# Shaping a nanobody against an Rrf2 family regulator

The target, an Rrf2 family transcriptional regulator from Verrucomicrobiota (possibly one domain of it): MTSHSQTTGYAIEALACLARQRPASMLVREIAAETAIPLPYLSKIFQRLADAGIVESKRGYKGGVRLARPPGKVSLLEIHAAAESSKAGEADEESPRPGTFWQAFQQSYRDKLAAMSLADVFDFEVHT

The starting binder, a nanobody: EVQLVESGGGLVQAGGSLRLSCVASGIAFLGLFMAWYRQPPGNERDWVATILVKLTFYADSVKGRFTVSRDNAKNTLYLQMNSLEPEDTATYYCWDQPRNIWGQGTLVTVSS

The two are predicted to dock like this:
Amino acid sequence: MTSHSQTTGYAIEALACLARQRPASMLVREIAAETAIPLPYLSKIFQRLADAGIVESKRGYKGGVRLARPPGKVSLLEIHAAAESSKAGEADEESPRPGTFWQAFQQSYRDKLAAMSLADVFDFEVHT
Amino acid sequence: EVQLVESGGGLVQAGGSLRLSCVASGIAFLGLFMAWYRQPPGNERDWVATILVKLTFYADSVKGRFTVSRDNAKNTLYLQMNSLEPEDTATYYCWDQPRNIWGQGTLVTVSS
């Protein structure tokens, strides 16, 4: 069973993995192996990311994926929006359960996510 | 396999400080999306703090008193807890949120 925060976290880590291989495509299976994210779940995440125009499929065996835009043009807020509600839009049910990260999430936190891009995630991993 | 091990809990008087550590093993780099939760005696786990890359987020009850940080060279997540109150008494857990891996927890007891 998947919580709301798991999907966003998986999406960010999967895209960071893909950004390290740019401009090359990766098989979803390769990303799963490197990130230790369950393959079926990762496949669903990439479907949502593709629907949002963040990644695209490349021709080839087992349908590799690549970034559709430069990492600096993909905000963490966009990744979050795609991962959490790509099919439903923004009309969603009530907040997550009390005491969870997403229940405490506020508009000011959205501004923080909007200000950070996938490039910032990639640069963070490289410098550490 | 990925494992998380918390440490640094203990007994402290109100107003005191503790620093909790969470060491990750079985993975080359500490996850980018990590959190601290706590479970007060007889209650459910409550969110405390989250770190997402460089961004930090805190529950209102700990904002200004607790600081989450990471040391990627040591594969370690930290929670610095200052101005502790008896209501902070709980078992504290670190969580690799995307992988859904929890540590075993470390008990923090704040006496009045």

The site is largely helical. The binder's CDR1 and CDR3 loops meet the target around Ser5 to Glu13, while CDR2 lies along a mostly hydrophobic surface running from Tyr109 to Phe124. Residues are numbered sequentially, not by an antibody scheme.

All structures and binding effects here come from prediction, not measurement. The starting binder is the current lead until a variant outperforms it.

## The loops around the target's Glu13 and Met116

Problem: Trial 1 makes K54W/R99F. Binder Lys54 rests on target Met116, while Arg99 forms a salt bridge with target Glu13 and a hydrogen bond to Thr35's backbone. Would a colleague be right to expect poorer binding?

Solution: Yes, predicted binding is weaker, and no reliable pose emerges. Phenylalanine cannot form the salt bridge, though tryptophan's bulk may also matter.

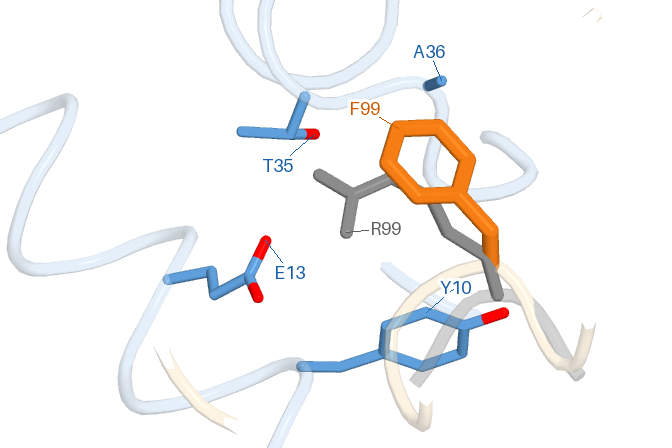
R99F laid onto the earlier pose near target Tyr10, Glu13 and Thr35, with the old side chain gray, the new one orange and target residues blue. In every panel, a dashed line is a polar contact in that particular model; a bond that most other predictions lack is treated as absent in the text.

Problem: Trial 2 makes F33N/K54V. Binder Phe33 lies against target Ser5, Gly9 and Phe101, and Lys54 against Met116. What is the verdict?

Solution: Detrimental in the prediction, with the binder's placement uncertain. Tiny glycine leaves room for a ring against the target helix, which asparagine probably cannot fill.

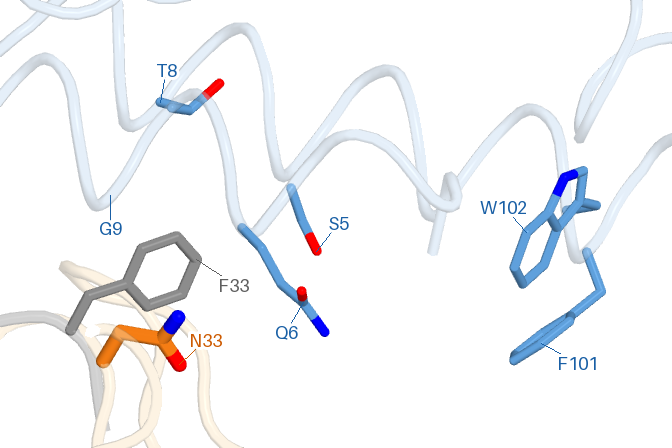
F33N beside target Ser5, Gly9 and Phe101.

Problem: Trial 3 makes L32E/L55F. Binder Leu32 contacts target Glu13, Phe124 and Glu125, and its backbone hydrogen-bonds to Glu13. Leu55 nestles among target Lys112, Leu113 and Met116. Tighter, looser or the same?

Solution: Predicted looser, without a dependable pose. A new glutamate between two target glutamates invites repulsion, and the rigid ring at 55 may fit poorly.

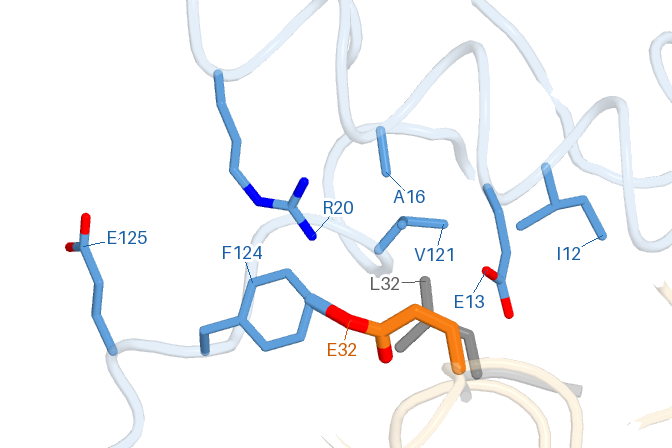
L32E beside target Glu13, Phe124 and Glu125.

Problem: Trial 4 makes Y58W/R99E. Binder Tyr58 grazes target Tyr109, and Arg99 pairs with Glu13. How does binding change?

Solution: Modelled binding erodes, and no clear pose forms. Reversing the charge that faces the target's Glu13 is a plausible cause, though tryptophan's role is unresolved.

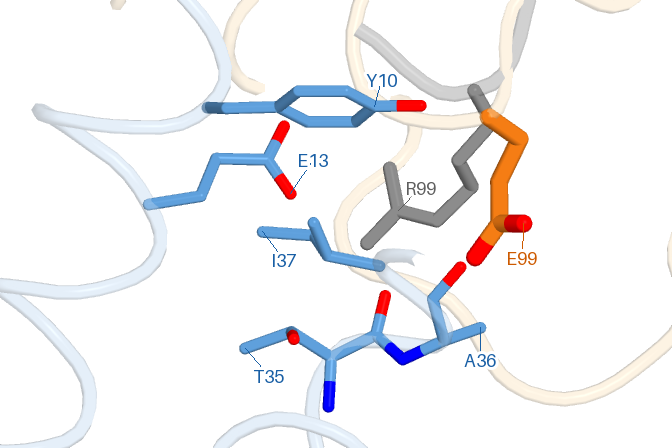
R99E laid onto the earlier pose near target Tyr10, Glu13 and Thr35.

Problem: Trial 5 makes K54A/P98T. Binder Lys54 touches target Met116. Pro98 sits against target Gly9 and Tyr10, with a backbone hydrogen bond to Tyr10. A colleague expects weaker binding; is that so?

Solution: No, predicted binding is comparable, and the current lead stays. Ala54 touches target Phe124. Thr98 keeps proline's contacts and adds hydrogen bonds to target Gln6 and Glu13, but binder Thr56 loses its bond to target Lys112. Gains and losses may cancel, and Lys54 looks dispensable here.

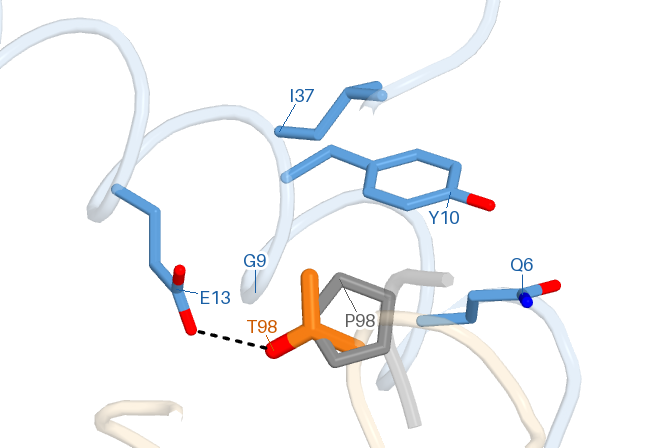
P98T beside target Gln6, Tyr10 and Glu13.

Problem: Trial 6 makes G31D/L55Y. Binder Gly31 brushes target Glu13, and Leu55 meets Lys112, Leu113 and Met116. Your verdict?

Solution: Predicted to be detrimental, with no settled pose. As in trial 3, an acid near the target's Glu13 accompanies a ring at 55, so either could be responsible.

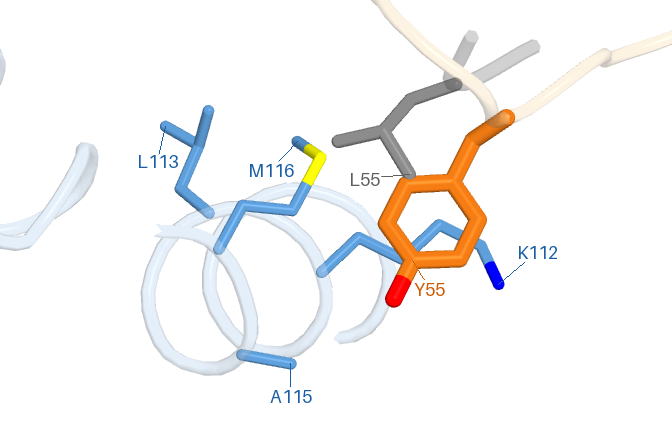
L55Y beside target Lys112, Leu113 and Met116.

Problem: Trial 7 makes K54T/R99D. Binder Lys54 leans on target Met116, and Arg99 bonds to Glu13 and Thr35. Is binding tighter, looser or unchanged?

Solution: Looser in the model, and the binder cannot be placed reliably. Since position 54 tolerated alanine, suspicion falls on the aspartate facing the target's Glu13.

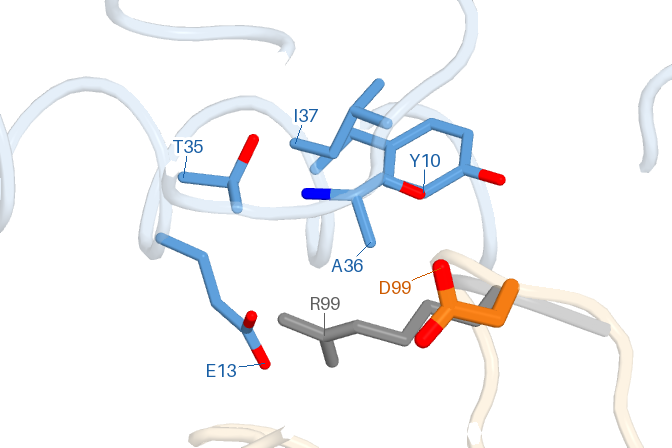
R99D laid onto the earlier pose near target Tyr10, Glu13 and Thr35.

## The target's N-terminal helix and hydrophobic face

Problem: Trial 8 makes T56E/N100L. Binder Thr56 hydrogen-bonds through its backbone to target Lys112, while Asn100 has no lasting contact. What happens to binding?

Solution: Predicted binding gets a boost, and this variant becomes the current lead. Glu56 keeps the backbone bond, and Leu100 reaches target Gln6. That contact may help, as may a negative charge in the region of the target's Lys112, though no salt bridge appears.

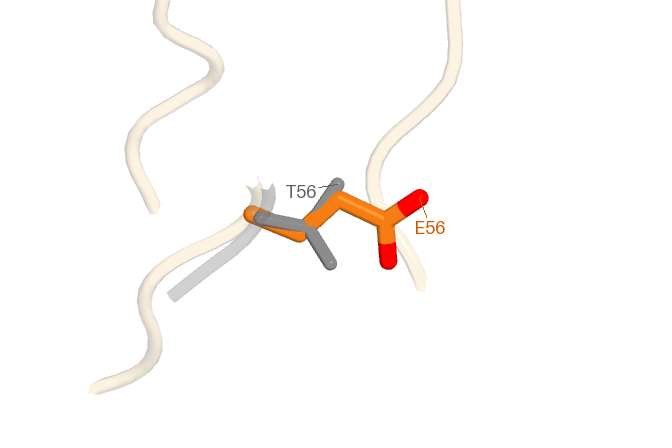
T56E, with no target residue close enough to be drawn.

Problem: Trial 9 makes L32G/F33L. Binder Leu32 touches target Glu13, Phe124 and Glu125, and Phe33 now covers Ser5 and Gly9. Is a colleague right to expect a loss?

Solution: Yes, predicted binding is far weaker, with no trustworthy pose. Shrinking two neighboring hydrophobic side chains probably hollows out the interface, and glycine may also loosen the loop.

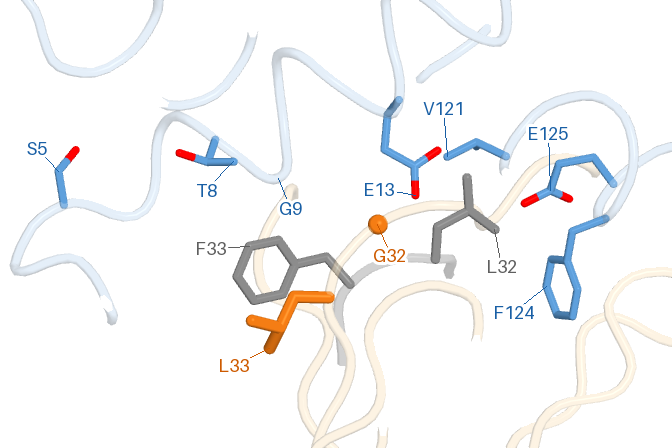
L32G/F33L beside target Gly9, Glu13 and Phe124.

Problem: Trial 10 makes L55I/Q97N. Binder Leu55 contacts target Lys112, Leu113 and Met116, while Gln97 touches target Ser5 and hydrogen-bonds to its backbone. What is the verdict?

Solution: Detrimental, by prediction. Ile55 loses target Leu113, perhaps because it branches closer to the backbone. The shorter Asn97 only skims target Ser5, Gln6 and Gly9. Either loss could matter.

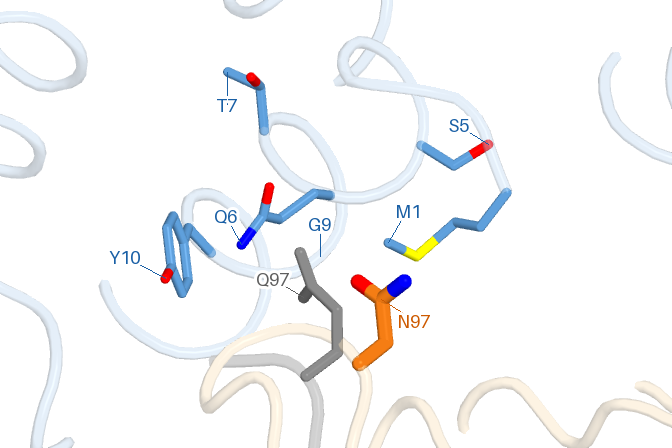
Q97N beside target Ser5, Gln6 and Gly9.

Problem: Trial 11 makes F29R/L52I. Binder Phe29 has no steady partner, and Leu52 touches target Ile12. Tighter, looser or the same?

Solution: Predicted tighter, so this becomes the current lead. Ile52 meets target Phe101 instead, possibly a better hydrophobic fit. Arg29 lands near the like-charged target Arg20, so its contacts do not explain the gain.

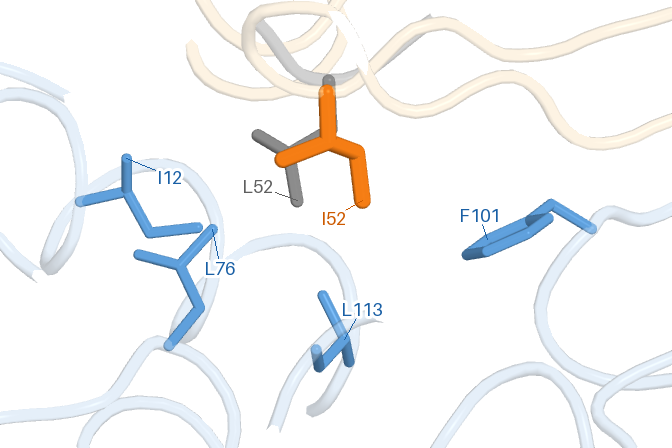
L52I beside target Ile12, Leu76 and Phe101.

Problem: Trial 12 makes Q97N/L100N. Binder Gln97 hydrogen-bonds to the backbone of target Ser5, and Leu100 touches target Gln6. How is binding affected?

Solution: Predicted binding improves, and the variant takes over as the current lead. Asn97 keeps the Ser5 bond and adds contact and a backbone hydrogen bond with target Gln6. The restored Asn100 also touches Gln6, so leucine is not required.

Elsewhere, binder Arg29 replaces Arg99 as the salt-bridge partner of target Glu13. Binder Tyr37 hydrogen-bonds to target His4, and Leu32 gains contact with target Phe124. Binder Pro98 loses its contact with target Gly9 and its bond to Tyr10. Q97N was also part of trial 10's weaker prediction, so its value may depend on the accompanying residues.

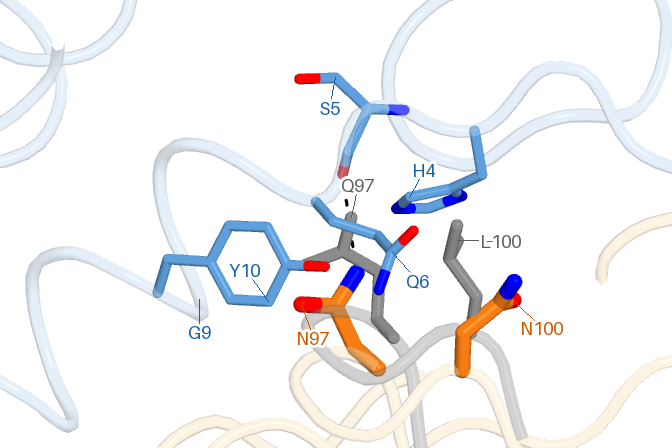
Q97N/L100N beside target His4, Ser5 and Gln6.

## The surface from Tyr10 to Phe101 on the target

Problem: Trial 13 makes L32D/P98R. Binder Leu32 now contacts target Ile12, Glu13, Phe124 and Glu125, and Pro98 lies against Tyr10 and Glu13. A colleague expects poorer binding; do you agree?

Solution: Yes, modelled binding is much poorer, with no credible pose. Aspartate puts negative charge in a partly hydrophobic site flanked by acids, and arginine may crowd the target helix.

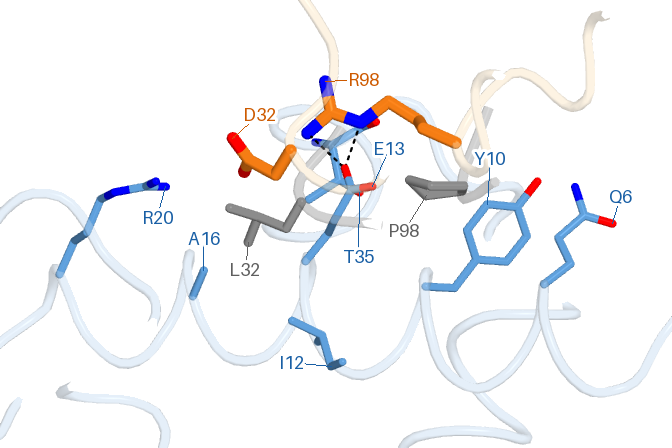
L32D/P98R beside target Tyr10, Ile12 and Glu13.

Problem: Trial 14 makes L32H/P98F. Binder Leu32 spans target Ile12, Glu13, Phe124 and Glu125, while Pro98 touches Tyr10 and Glu13. Your verdict?

Solution: Strongly detrimental in the prediction. His32 hydrogen-bonds to target Glu125 and trades Phe124 for Val121. Phe98 extends to target Thr35 and Ile37 and gains a backbone bond to Gln6, while binder Asn97 stops nestling against Gln6. These contacts hardly explain so large a drop, though burying polar histidine may be costly.

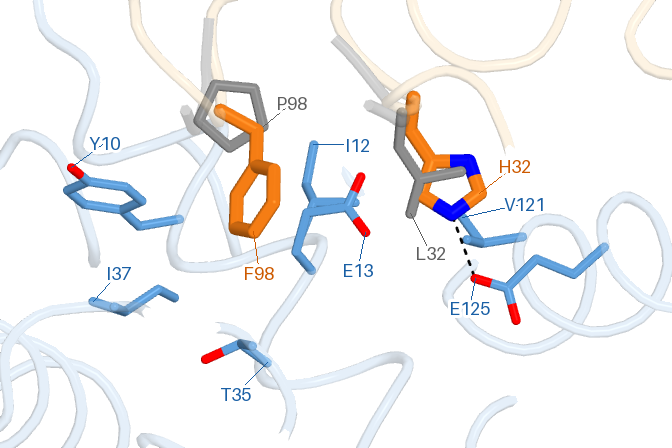
L32H/P98F beside target Tyr10, Glu13 and Glu125.

Problem: Trial 15 makes L32F/F33S. Binder Leu32 sits between target Ile12, Glu13, Phe124 and Glu125, and Phe33 now meets His4, Gly9, Phe101 and Trp102. Tighter, looser or unchanged?

Solution: Predicted far looser, with the pose unresolved. Serine gives up the ring's contacts, and a ring one position earlier apparently cannot compensate.

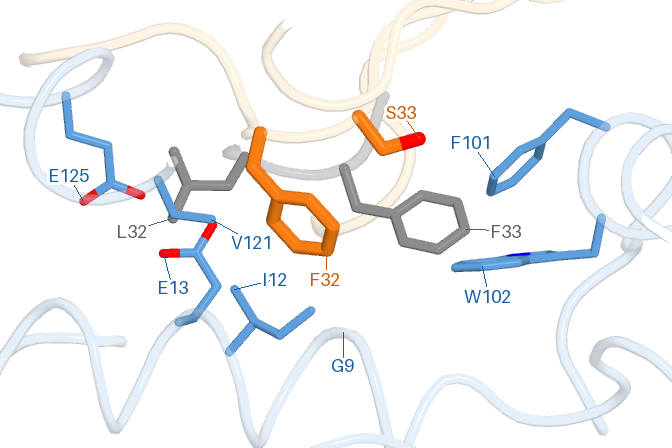
L32F/F33S beside target Gly9, Glu13, Phe101 and Trp102.

Problem: Trial 16 makes N97T/R99N. Binder Asn97 hydrogen-bonds to target Ser5 and Gln6, while Arg99 now only grazes Gln6. What does this do to binding?

Solution: Predicted binding erodes sharply, and the pose shifts. Thr97 touches target Gln6 without either bond, and Asn99 skims target Tyr10, Thr35 and Ala36. Binder Pro98 regains its earlier contacts, but Arg29, Tyr37 and Trp47 lose their links to target Glu13, His4 and Phe101, respectively. Asn97's bonds may help hold that arrangement together.

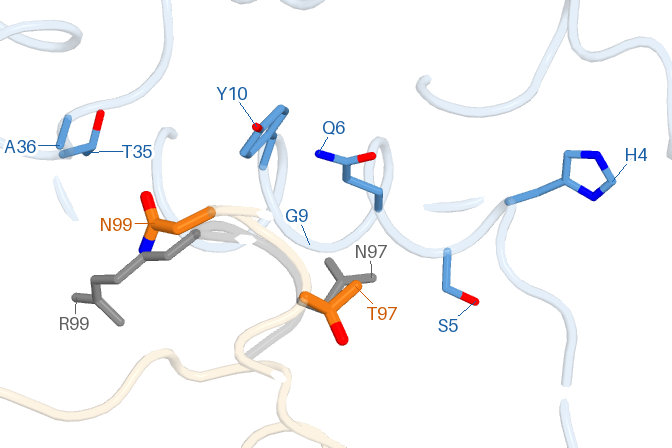
N97T/R99N beside target Ser5, Gln6 and Tyr10.

Problem: Trial 17 makes I52P/F57Y. Binder Ile52 touches target Phe101, and Phe57 lies among Phe101, Tyr109, Lys112 and Leu113. Would a colleague be right to expect weaker binding?

Solution: Yes, far weaker by prediction, and no convincing pose remains. Proline may distort CDR2, while tyrosine may push a hydroxyl into hydrophobic surroundings.

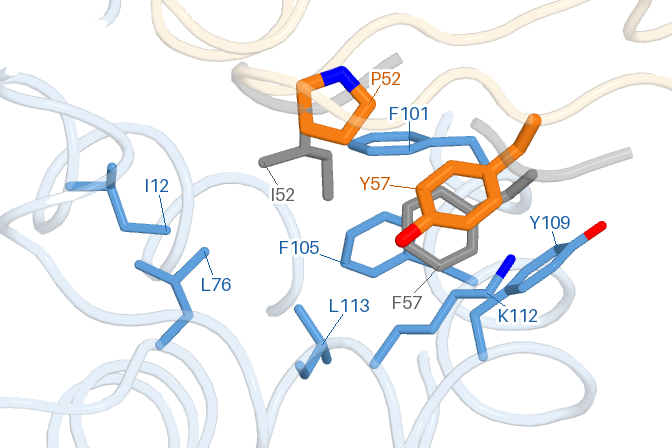
I52P/F57Y beside target Phe101, Tyr109 and Leu113.

Problem: Trial 18 makes F33R/P98L. Binder Phe33 contacts target His4, Gly9, Phe101 and Trp102, and Pro98 touches Tyr10 and Glu13. What is the verdict?

Solution: Predicted to be detrimental. Leu98 adds target Ile37, but Arg33 reaches only target Ser5 and Gly9. Binder Arg29, Tyr37 and Phe57 also lose their links to target Glu125, His4 and Phe101, respectively. Breaking up the aromatic cluster is a likely cause.

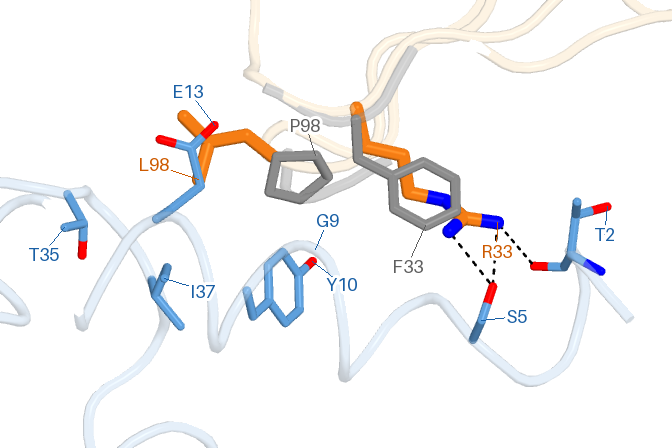
F33R/P98L beside target Ser5, Gly9, Tyr10 and Ile37.

## The whole interface

The best design comes from trial 12 and carries F29R/L52I/T56E/Q97N. It has a confidently modelled interface and is predicted to bind far better than the starting binder.

Its sequence: EVQLVESGGGLVQAGGSLRLSCVASGIARLGLFMAWYRQPPGNERDWVATIIVKLEFYADSVKGRFTVSRDNAKNTLYLQMNSLEPEDTATYYCWDNPRNIWGQGTLVTVSS

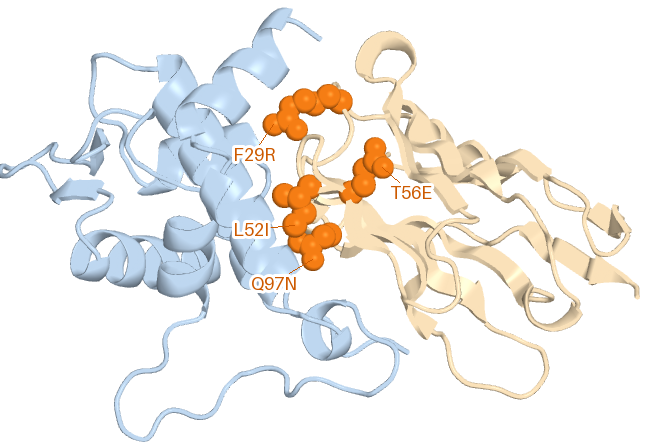
The final complex, with the target pale blue, the binder pale orange and side chains that differ from the start as orange spheres.

Substitutions came in pairs, so preferences at single positions are inferences. The predictions favor a binder with closely fitting hydrophobic side chains: Leu32 against target Ile12 and Phe124, Phe33 over target Gly9, Ile52 and Phe57 against target Phe101, and Leu55 against target Leu113 and Met116.

Around these, they favor a positive partner for the target's Glu13, finally supplied by binder Arg29, which also pairs with target Glu125. The target's His4, Ser5 and Gln6 suit hydrogen-bonding partners, here binder Tyr37 and Asn97. Binder position 98 seems to suit compact proline or threonine.

The predictions argue against acids near the target's Glu13, rings at binder position 55, bulky residues at 98, and replacing the binder's Leu32 or Phe33.